# Substitutions in a nanobody directed at a Paenisporosarcina AbrB-family protein

The target is the looped-hinge helix DNA binding domain-containing protein (AbrB family) from Paenisporosarcina.

Target sequence: MSIEIYTCKDFPATGLLRIPKKFQILLGLQTGRKVDIAYEEKMIFIRKENPKSSHNKRLMSDNGYIKIPKEIIDIANITSEDEYCLYVDEPNKQMVVKI

Starting nanobody, numbered sequentially along the chain: QVQLQESGGGLVQAGGSLTLSCAVSGLKRRLHAMGWFRQAPGKEREFVAAIDVIFDRIYYTDSVKGRFTISRDNAKNTVFLQMNSLKPEDTAVYYCAAVSGPRRIIIGAPESYNYWGQGTQVTVSS

Folding the sequences together gives this model.
């Protein structure tokens, strides 16, 4: 049986999401480096930066935080009353944040 | 106040079928998952089946795959466990459980579930 592990939290008013250290390791993400951020149908996808992609790019802070782009917050109508759930999609090397 | 109400338990002969249901009321936060656990006398509570409503996935423990089907009615926050081809080793108290609100979720782990029903007895005779 596969074990499904994910975490649900209140969406932060700051728009700053912390990527857990274990997910940083699994996805090959490094603090002080950029990540690619994409959005589709109430899901935010976070991947290791591909310099050739046109996706939004955000710096991951020393404490593992990234700022969710304002255009995604606006398009998805995200507020501080929303929850988000995060999961690692290891085959595709991405973190999934479901709103 | 959150309440889980189980129903559908009973006595059935081997090879028979039962449908369990569990209704959740009083939730203030988003429902993340609902599932079934069971506990036979002298054994630890074990995972049976769950529906993850966040990512729309269904899970079964290996011993019930192909025999049990979990489903839910989104409109009423009700989950069902259709149990077919029942065996004496399926005899147990079956517990409905739910996960809601901010937390870490491991679908097959009972400690992830913050709401529990009182259990319904399923007895499968030879």
């Amino acid at each position: 049986m596969s074990i499904e592990i994910y975490t649900c939290k209140d969406f932060p008013a700051t728009g700053l999401l912390r990527i857990p250290k274990k997910f940083q390791i699994l996805l090959g993400l490094q603090t002080g480096r950029k990540v690619d951020i994409a959005y589709e149908e109430k899901m935010i996808f976070i991947r290791k930066e591909n310099p050739k992609s046109s996706h939004n790019k955000r710096l991951m802070s020393d404490n593992g935080y990234i700022k969710i782009p304002k255009e995604i917050i606006d398009i998805a109508n995200i507020t501080s009353e929303d929850e988000y759930c995060l999961y690692v999609d290891e085959p595709n090397k991405q973190m999934v944040v479901k709103i | 106040q959150v309440q889980l109400q189980e129903s559908g338990g009973g006595l059935v002969q081997a090879g028979g079928s039962l449908t369990l249901s569990c209704a959740v009321s009083g939730l203030k936060r988003r429902l993340h998952a609902m599932g079934w656990f069971r506990q036979a006398p002298g054994k630890e509570r074990e995972f049976v089946a769950a529906i993850d409503v966040i990512f729309d996935r269904i899970y079964y423990t290996d011993s019930v795959k192909g025999r049990f089907t979990i489903s839910r009615d989104n409109a009423k926050n009700t989950v069902f466990l259709q149990m077919n081809s029942l065996k004496p080793e399926d005899t147990a108290v079956y517990y409905c459980a739910a996960v809601s609100g901010p937390r870490r979720i491991i679908i097959g782990a009972p400690e992830s579930y913050n709401y529990w029903g009182q259990g319904t007895q399923v007895t499968v005779s030879s």

None of these binders has been made or assayed, and all structures and effects on binding are computed.

## Design 1: Arg30→Lys

Arg30→Lys leaves predicted affinity essentially unchanged. In CDR1, Arg30 only grazes target Glu83, Lys98 and Ile99, and lysine stays similarly marginal beside Glu83 and Ile99. Exchanging one long cation for another at the rim appears to matter little. The starting sequence remains the baseline.

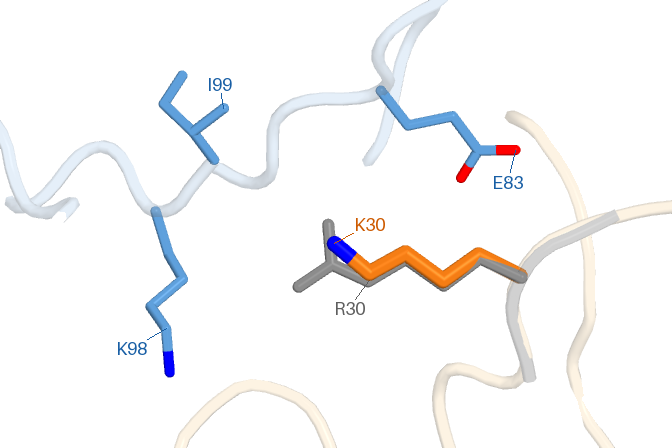
Arg30→Lys beside target Glu83, Lys98 and Ile99, with the old side chain gray, the new one orange and target residues blue. Here and below, any dashes link polar atoms that lie close in one sampled model; the text follows the consensus of the predictions, so the two can differ.

## Design 2: Gly101→Lys/Arg103→Tyr

With Gly101→Lys/Arg103→Tyr in CDR3, predicted affinity falls sharply. In the baseline, Gly101 lies at the fringe of target Cys8 and Glu83, while Arg103 hydrogen-bonds to Cys8, main chain to main chain. The variant cannot be placed reliably. Replacing glycine may restrict the loop leading into that bond, but either substitution could be responsible.

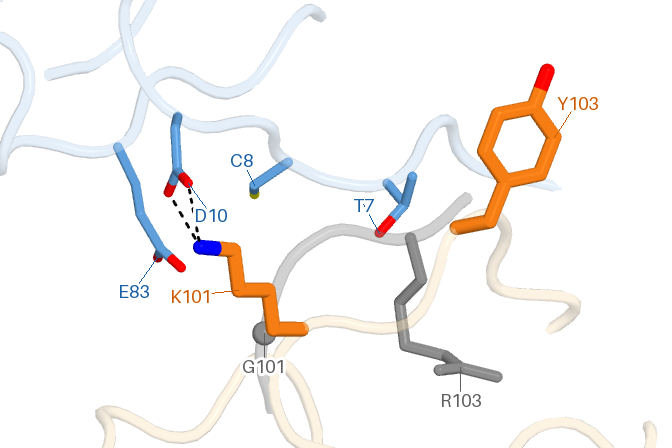
Gly101→Lys/Arg103→Tyr near target Thr7, Cys8, Asp10 and Glu83.

## Design 3: Ile107→Tyr

The Ile107→Tyr variant is predicted to bind more weakly. Ile107, in CDR3, pairs its backbone with that of target Glu4 and rests against target Tyr6. With tyrosine the binding mode becomes uncertain. Isoleucine's β-branched side chain favors an extended backbone, and a large phenol may suit this strand-like pairing less well.

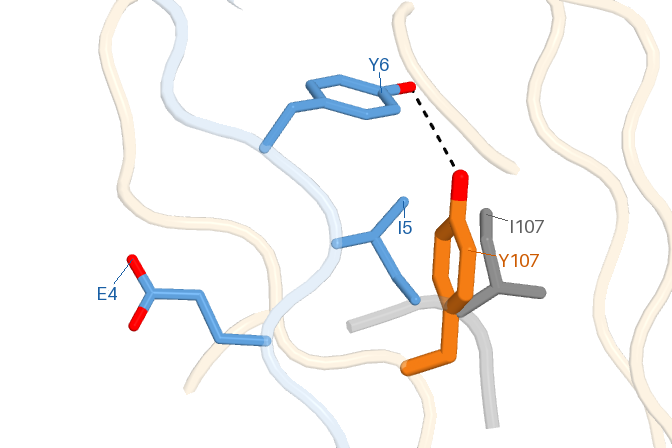
Ile107→Tyr beside target Glu4, Ile5 and Tyr6.

## Design 4: Arg30→Phe/Phe55→Tyr/Arg104→Met

Arg30→Phe/Phe55→Tyr/Arg104→Met produces a large fall in predicted affinity. Phe55, in CDR2, lies against target Tyr6, Cys85, Tyr87 and Lys98, whereas Arg30 is peripheral and Arg104 sits near the like-charged target Lys22. No dependable complex emerges. A hydroxyl at position 55 might be hard to bury, although the three substitutions cannot be separated.

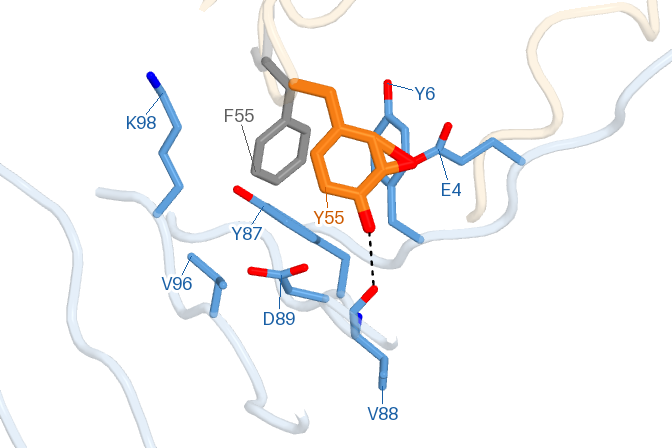
Phe55→Tyr among target residues including Tyr6, Tyr87, Val96 and Lys98.

## Design 5: Ile54→Trp

Predicted affinity rises with Ile54→Trp, and this design becomes the baseline. Ile54, in CDR2, contacts target Tyr6, Cys85 and Lys98. Tryptophan gives up Tyr6 but keeps the others and extends over Glu83, Tyr84 and Ile99. It retains the hydrogen bond from its own backbone to Lys98 and adds one to the Lys98 backbone.

Nearby, binder Asp56 gains a salt bridge with target Lys98, and binder Arg57 loses its hydrogen bond to target Tyr87. The broad indole probably helps by covering surface that isoleucine cannot reach.

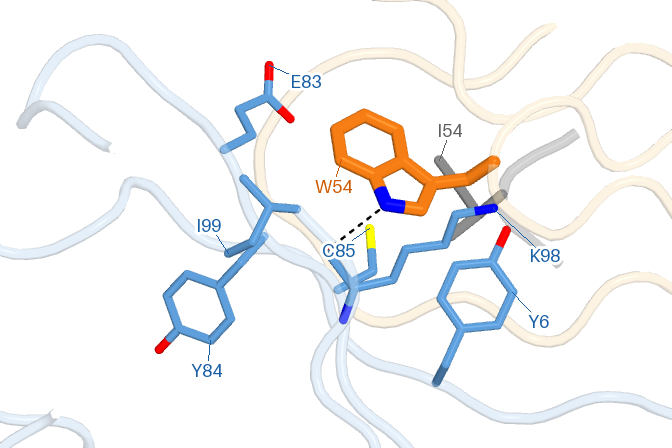
Ile54→Trp with target Tyr6, Glu83, Tyr84, Cys85, Lys98 and Ile99.

## Design 6: Phe55→Trp/Arg104→Thr

The Phe55→Trp/Arg104→Thr design is predicted to bind more tightly, and both substitutions are carried forward. Trp55 preserves the phenylalanine's contacts and adds target Ile3, Leu86 and Val96. In CDR3, Arg104 only brushes target Ile5, Tyr6 and Thr7, whereas Thr104 hydrogen-bonds to Thr7.

Binder Arg29 and Pro102 lose packing against target Glu83 and Lys9, respectively. Wider nonpolar coverage and a short polar side chain suited to Thr7 could each outweigh these losses.

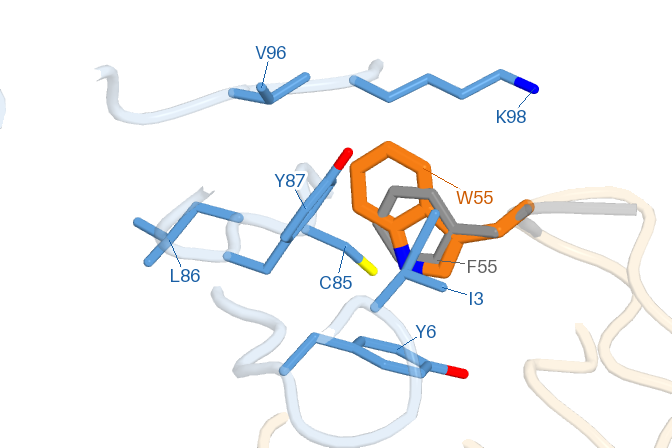
Phe55→Trp with target Ile3, Tyr6, Cys85, Leu86, Tyr87, Val96 and Lys98.

## Design 7: Arg30→His

Arg30→His makes no appreciable difference to predicted affinity and is not retained. Where arginine skims target Glu83 and Ile99, histidine lies against Glu83 and hydrogen-bonds to it through the binder backbone. Binder Pro102 also gains contact with target Lys9 and Glu83. Extra contacts at this rim do not necessarily bring a net benefit.

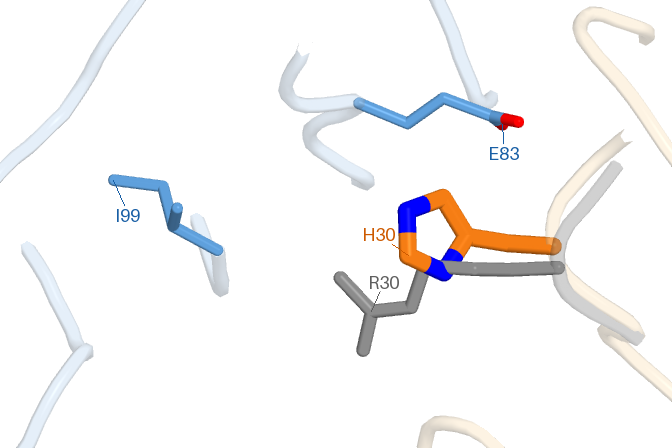
Arg30→His beside target Glu83 and Ile99.

## Design 8: Trp54→Leu/Pro102→Arg

After Trp54→Leu/Pro102→Arg, predicted affinity falls steeply. Leu54 touches target Tyr6 and Cys85 and keeps its backbone hydrogen bond to Lys98, but abandons Glu83, Tyr84 and Ile99. Binder Trp55 also loses target Ile3 and Leu86.

Arg102, replacing a CDR3 proline that scarcely meets the target, contacts Lys9 and forms a salt bridge with Asp10. Binder Arg57 gains another with target Glu4, although binder Asp52 now lies close to that same acid. The new ion pairs apparently cannot offset the lost aromatic coverage, and removing proline may also loosen the loop.

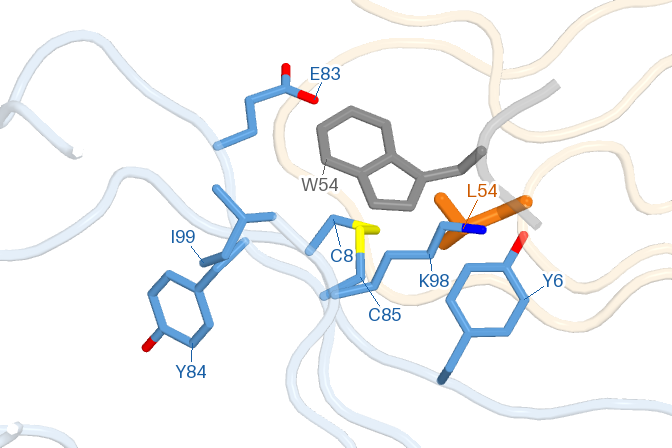
Trp54→Leu with target residues including Tyr6, Glu83, Cys85, Lys98 and Ile99.

## Design 9: Arg30→Thr/Asp52→Trp

Arg30→Thr/Asp52→Trp is predicted to bind much more weakly. Arg30 makes little contact in the baseline, but Asp52, in CDR2, both touches and hydrogen-bonds to target Tyr6. The variant has no well-defined position on the target. Crowding of Tyr6 by the indole is plausible, though an effect of Thr30 is not excluded.

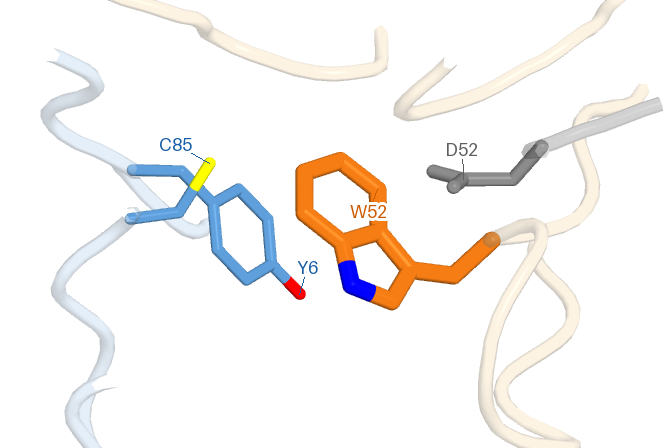
Asp52→Trp near target Tyr6 and Cys85.

## Design 10: Tyr59→Phe/Gly101→Thr/Arg103→Lys

A large fall in predicted affinity follows Tyr59→Phe/Gly101→Thr/Arg103→Lys. Tyr59, in CDR2, normally rests against target Glu4, and Gly101 precedes the Arg103 backbone bond to target Cys8. The new contacts cannot be assigned with confidence. The substitutions at 59 and 103 are conservative, so suspicion falls on the lost glycine, as in design 2, without proof.

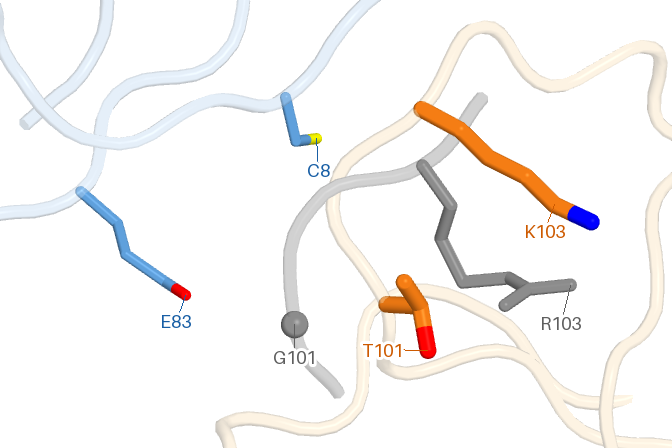
Gly101→Thr/Arg103→Lys near target Cys8 and Glu83.

## Design 11: His32→Met/Asp52→Thr

For His32→Met/Asp52→Thr, predicted affinity falls substantially. His32, in CDR1, contacts target Cys8 and hydrogen-bonds to Glu83, and Asp52 hydrogen-bonds to target Tyr6. The modelled complex is too uncertain to interpret. Methionine lacks the imidazole's polar nitrogens and threonine is shorter than aspartate, so both hydrogen bonds may be at risk.

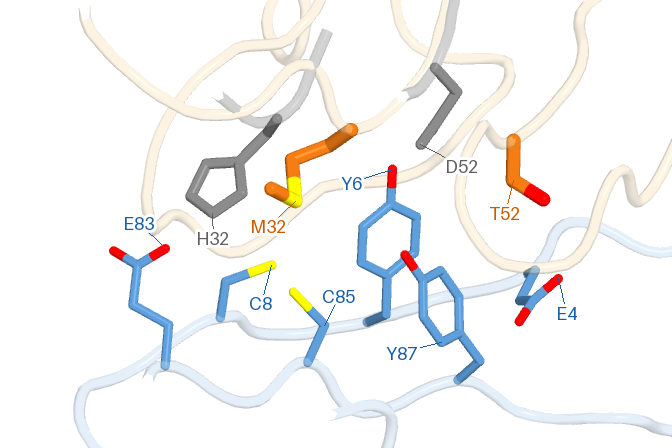
His32→Met/Asp52→Thr with target residues including Glu4, Tyr6, Cys8 and Glu83.

## Design 12: Arg30→Phe/Tyr59→Arg/Ile107→Val

Combining Arg30→Phe/Tyr59→Arg/Ile107→Val gives a design predicted to bind far more weakly. Tyr59 and Ile107 both lie against target Glu4, with Ile107 also pairing to its backbone, while Arg30 is marginal. No reliable arrangement is found, even though Arg59 could in principle attract Glu4. Reduced packing there is possible, but Phe30 confounds the comparison.

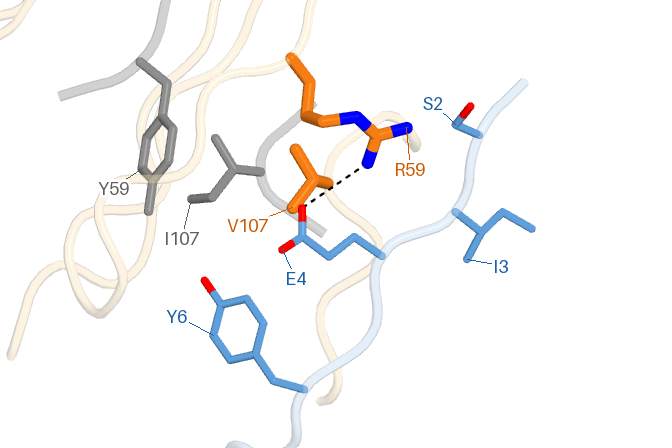
Tyr59→Arg/Ile107→Val near target Ser2, Ile3, Glu4 and Tyr6.

## Design 13: Ile105→Leu

Ile105→Leu alone makes predicted affinity fall sharply. Ile105 sits in the middle of the CDR3 pairing, bonding backbone to backbone with target Tyr6 and laying its side chain against Tyr6 and Cys8. The leucine variant yields no trustworthy geometry. Because the two residues are isomers, the position seems to need isoleucine's shape or strand preference as well as its hydrophobicity.

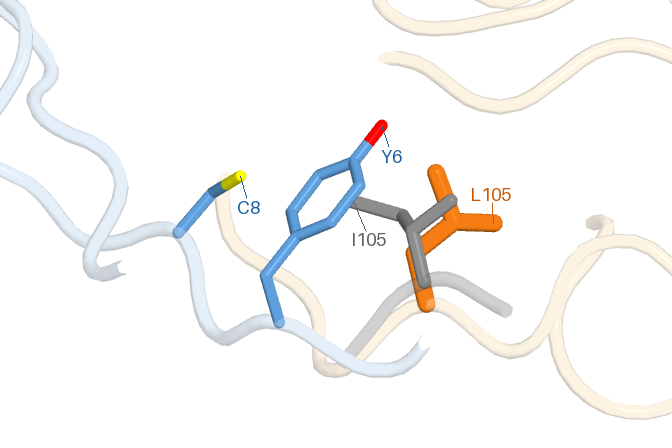
Ile105→Leu beside target Tyr6 and Cys8.

## Design 14: Arg30→Glu/Ile105→Leu

With Arg30→Glu/Ile105→Leu, the nanobody is predicted to bind much more weakly. The substitutions put an acid near target Glu83 and alter the side chain facing target Tyr6 and Cys8, and the placement is unresolved. Since Leu105 suffices for a large loss, little can be inferred about Glu30.

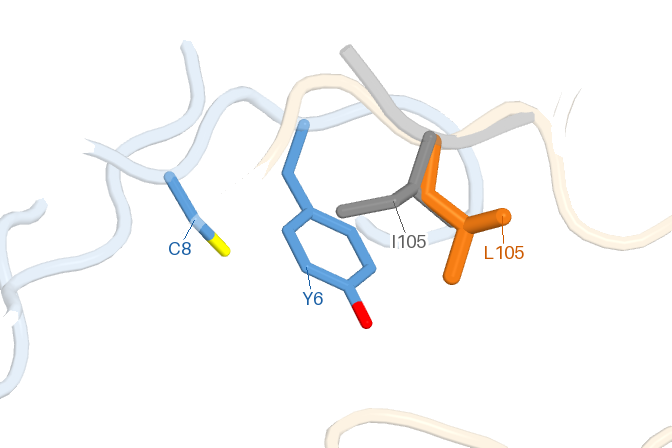
Ile105→Leu beside target Tyr6 and Cys8, with the variant superimposed on the baseline pose.

## Design 15: Arg30→Asn/Gly101→Arg

Predicted affinity falls markedly with Arg30→Asn/Gly101→Arg. Both original residues make only glancing contact, Arg30 with target Glu83 and Ile99 and Gly101 with Cys8 and Glu83, yet the variant cannot be positioned convincingly. These contacts do not explain the result. Together with designs 2 and 10, it suggests that CDR3 needs glycine's small size or flexibility, although Gly101 is never changed alone.

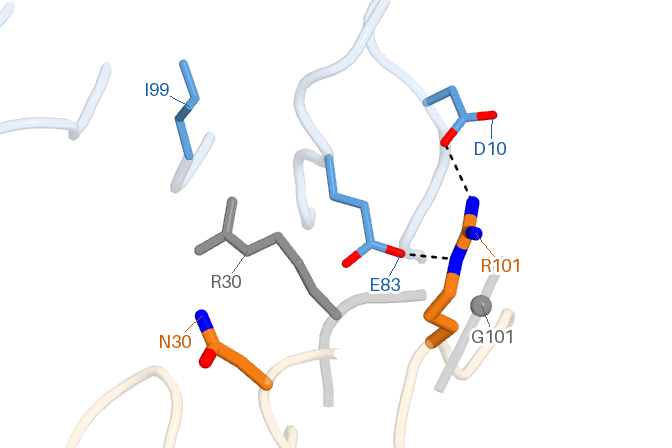
Arg30→Asn/Gly101→Arg near target Asp10, Glu83 and Ile99.

## Design 16: Ala33→Gly/Asp52→Asn/Ala109→Ser

Ala33→Gly/Asp52→Asn/Ala109→Ser is predicted to bind more tightly and becomes the baseline. Asn52 stays against target Tyr6 but hydrogen-bonds to Glu4 instead. Position 33 in CDR1 remains at the fringe of Tyr6, and position 109 in CDR3 has no persistent target contact with either residue.

Binder His32 gains a backbone hydrogen bond to target Tyr6, and binder Arg30 and framework Phe47 gain contact with target Glu83 and Met1, respectively. Trp54 loses its bond to the target Lys98 backbone, and Trp55 and Arg57 lose target Ile3. Removing a negative charge near Glu4 while preserving aspartate's shape may help, though no substitution is isolated.

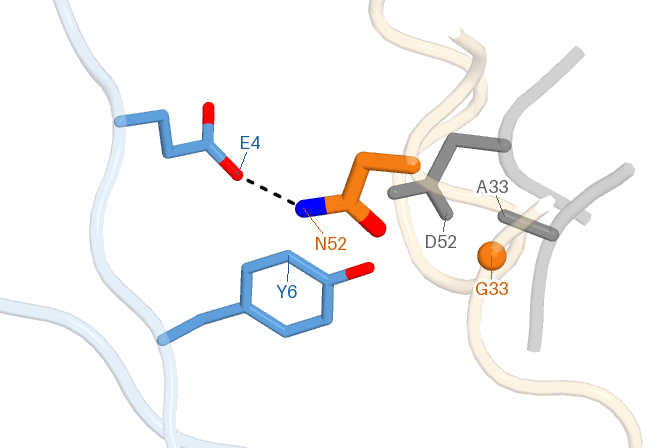
Ala33→Gly/Asp52→Asn near target Glu4 and Tyr6.

## Design 17: Gly33→Gln/Ile105→Tyr

Gly33→Gln/Ile105→Tyr causes predicted affinity to fall considerably. Tyr105 keeps isoleucine's backbone pairing and packing with target Tyr6, while Gln33 loses the glycine's slight contact with it. Binder Arg57 and Tyr59 gain hydrogen bonds to Tyr6, but the His32 backbone bond to Tyr6, the Asn52 bond to Glu4 and the Phe47 contact with Met1 disappear. The larger side chains may disturb the fit around Tyr6, consistent with the sensitivity of position 105 to leucine.

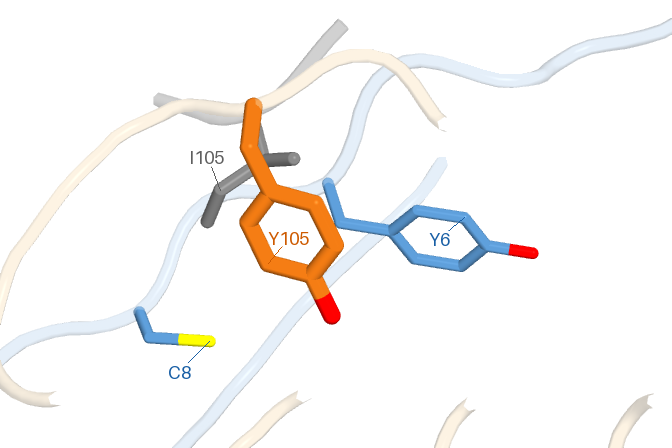
Ile105→Tyr beside target Tyr6 and Cys8.

## Design 18: Ile58→Thr/Val99→Thr

With Ile58→Thr/Val99→Thr, predicted affinity rises, and both substitutions enter the baseline. Neither binder position, 58 in CDR2 or 99 in CDR3, touches the target consistently before or after. Binder Trp55 regains target Ile3, while Arg30 and Phe47 lose their packing and Asn52 its bond to target Glu4. These shifts do not account for the gain, which may arise indirectly through loop conformation.

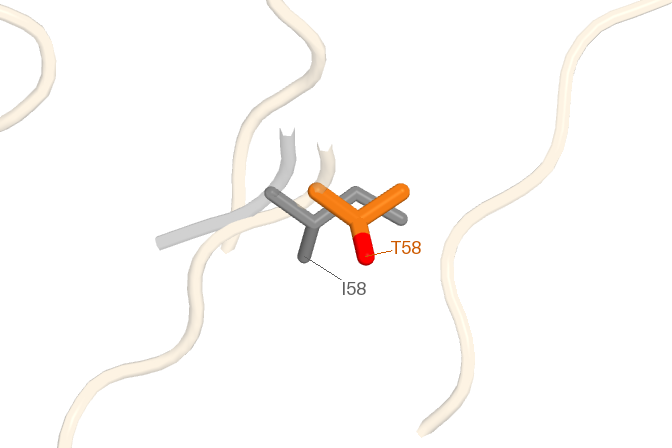
Ile58→Thr, with no target residue close enough to be drawn.

## Design 19: Arg29→Leu/Arg57→Ser

The Arg29→Leu/Arg57→Ser variant is predicted to bind far more weakly. Arg29, in CDR1, forms salt bridges with target Asp10 and Glu83, and Arg57, in CDR2, hydrogen-bonds to the backbone of target Met1. No credible complex is obtained. Leucine cannot form ion pairs and serine has much less reach, so either loss could contribute.

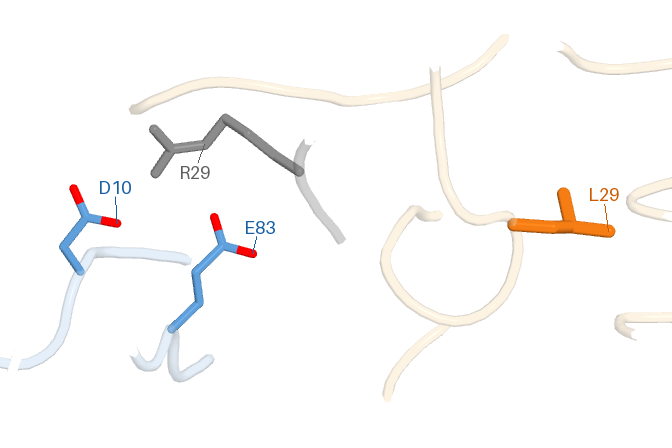
Arg29→Leu near target Asp10 and Glu83, with the variant superimposed on the baseline pose.

## Final design

Design 18 is the best overall. It has a confidently modelled interface and is predicted to bind much more tightly than the starting nanobody. It carries Ala33→Gly/Asp52→Asn/Ile54→Trp/Phe55→Trp/Ile58→Thr/Val99→Thr/Arg104→Thr/Ala109→Ser.

Final sequence: QVQLQESGGGLVQAGGSLTLSCAVSGLKRRLHGMGWFRQAPGKEREFVAAINVWWDRTYYTDSVKGRFTISRDNAKNTVFLQMNSLKPEDTAVYYCAATSGPRTIIIGSPESYNYWGQGTQVTVSS

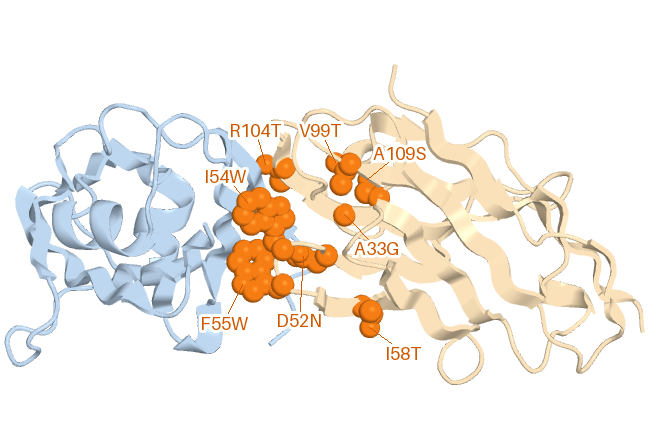
The final complex, with the target pale blue, the binder pale orange and side chains that differ from the start as orange spheres.

## What the predictions favor

The predictions favor a CDR3 that runs along the target's N-terminal strand, pairing the backbones of binder Arg103, Ile105 and Ile107 with target Cys8, Tyr6 and Glu4. Isoleucine is preferred at 105 and 107, and Ile106 covers target Ile5. A short hydroxyl side chain at 104 can bond to target Thr7.

In CDR2, large aromatics suit the surface around target Cys85 and Lys98. Trp54, the only gain traced to a single substitution, extends toward Glu83 and Ile99, and Trp55 toward Ile3, Tyr6 and Tyr87. Polar contacts surround this core: binder Arg29 with target Asp10 and Glu83, His32 with Tyr6, and Asn52, Arg57 and Tyr59 with the N-terminal backbone. A positive charge at 29 and a small neutral amide at 52 fit these sites, while lysine or histidine at 30 offers no predicted advantage.

The clearest substitutions to avoid are leucine at 105 and tyrosine at 107. Combined substitutions also argue, less directly, against replacing Gly101 or His32, shrinking Trp54, adding bulk at 33 or 52, and removing the arginines at 29 and 57.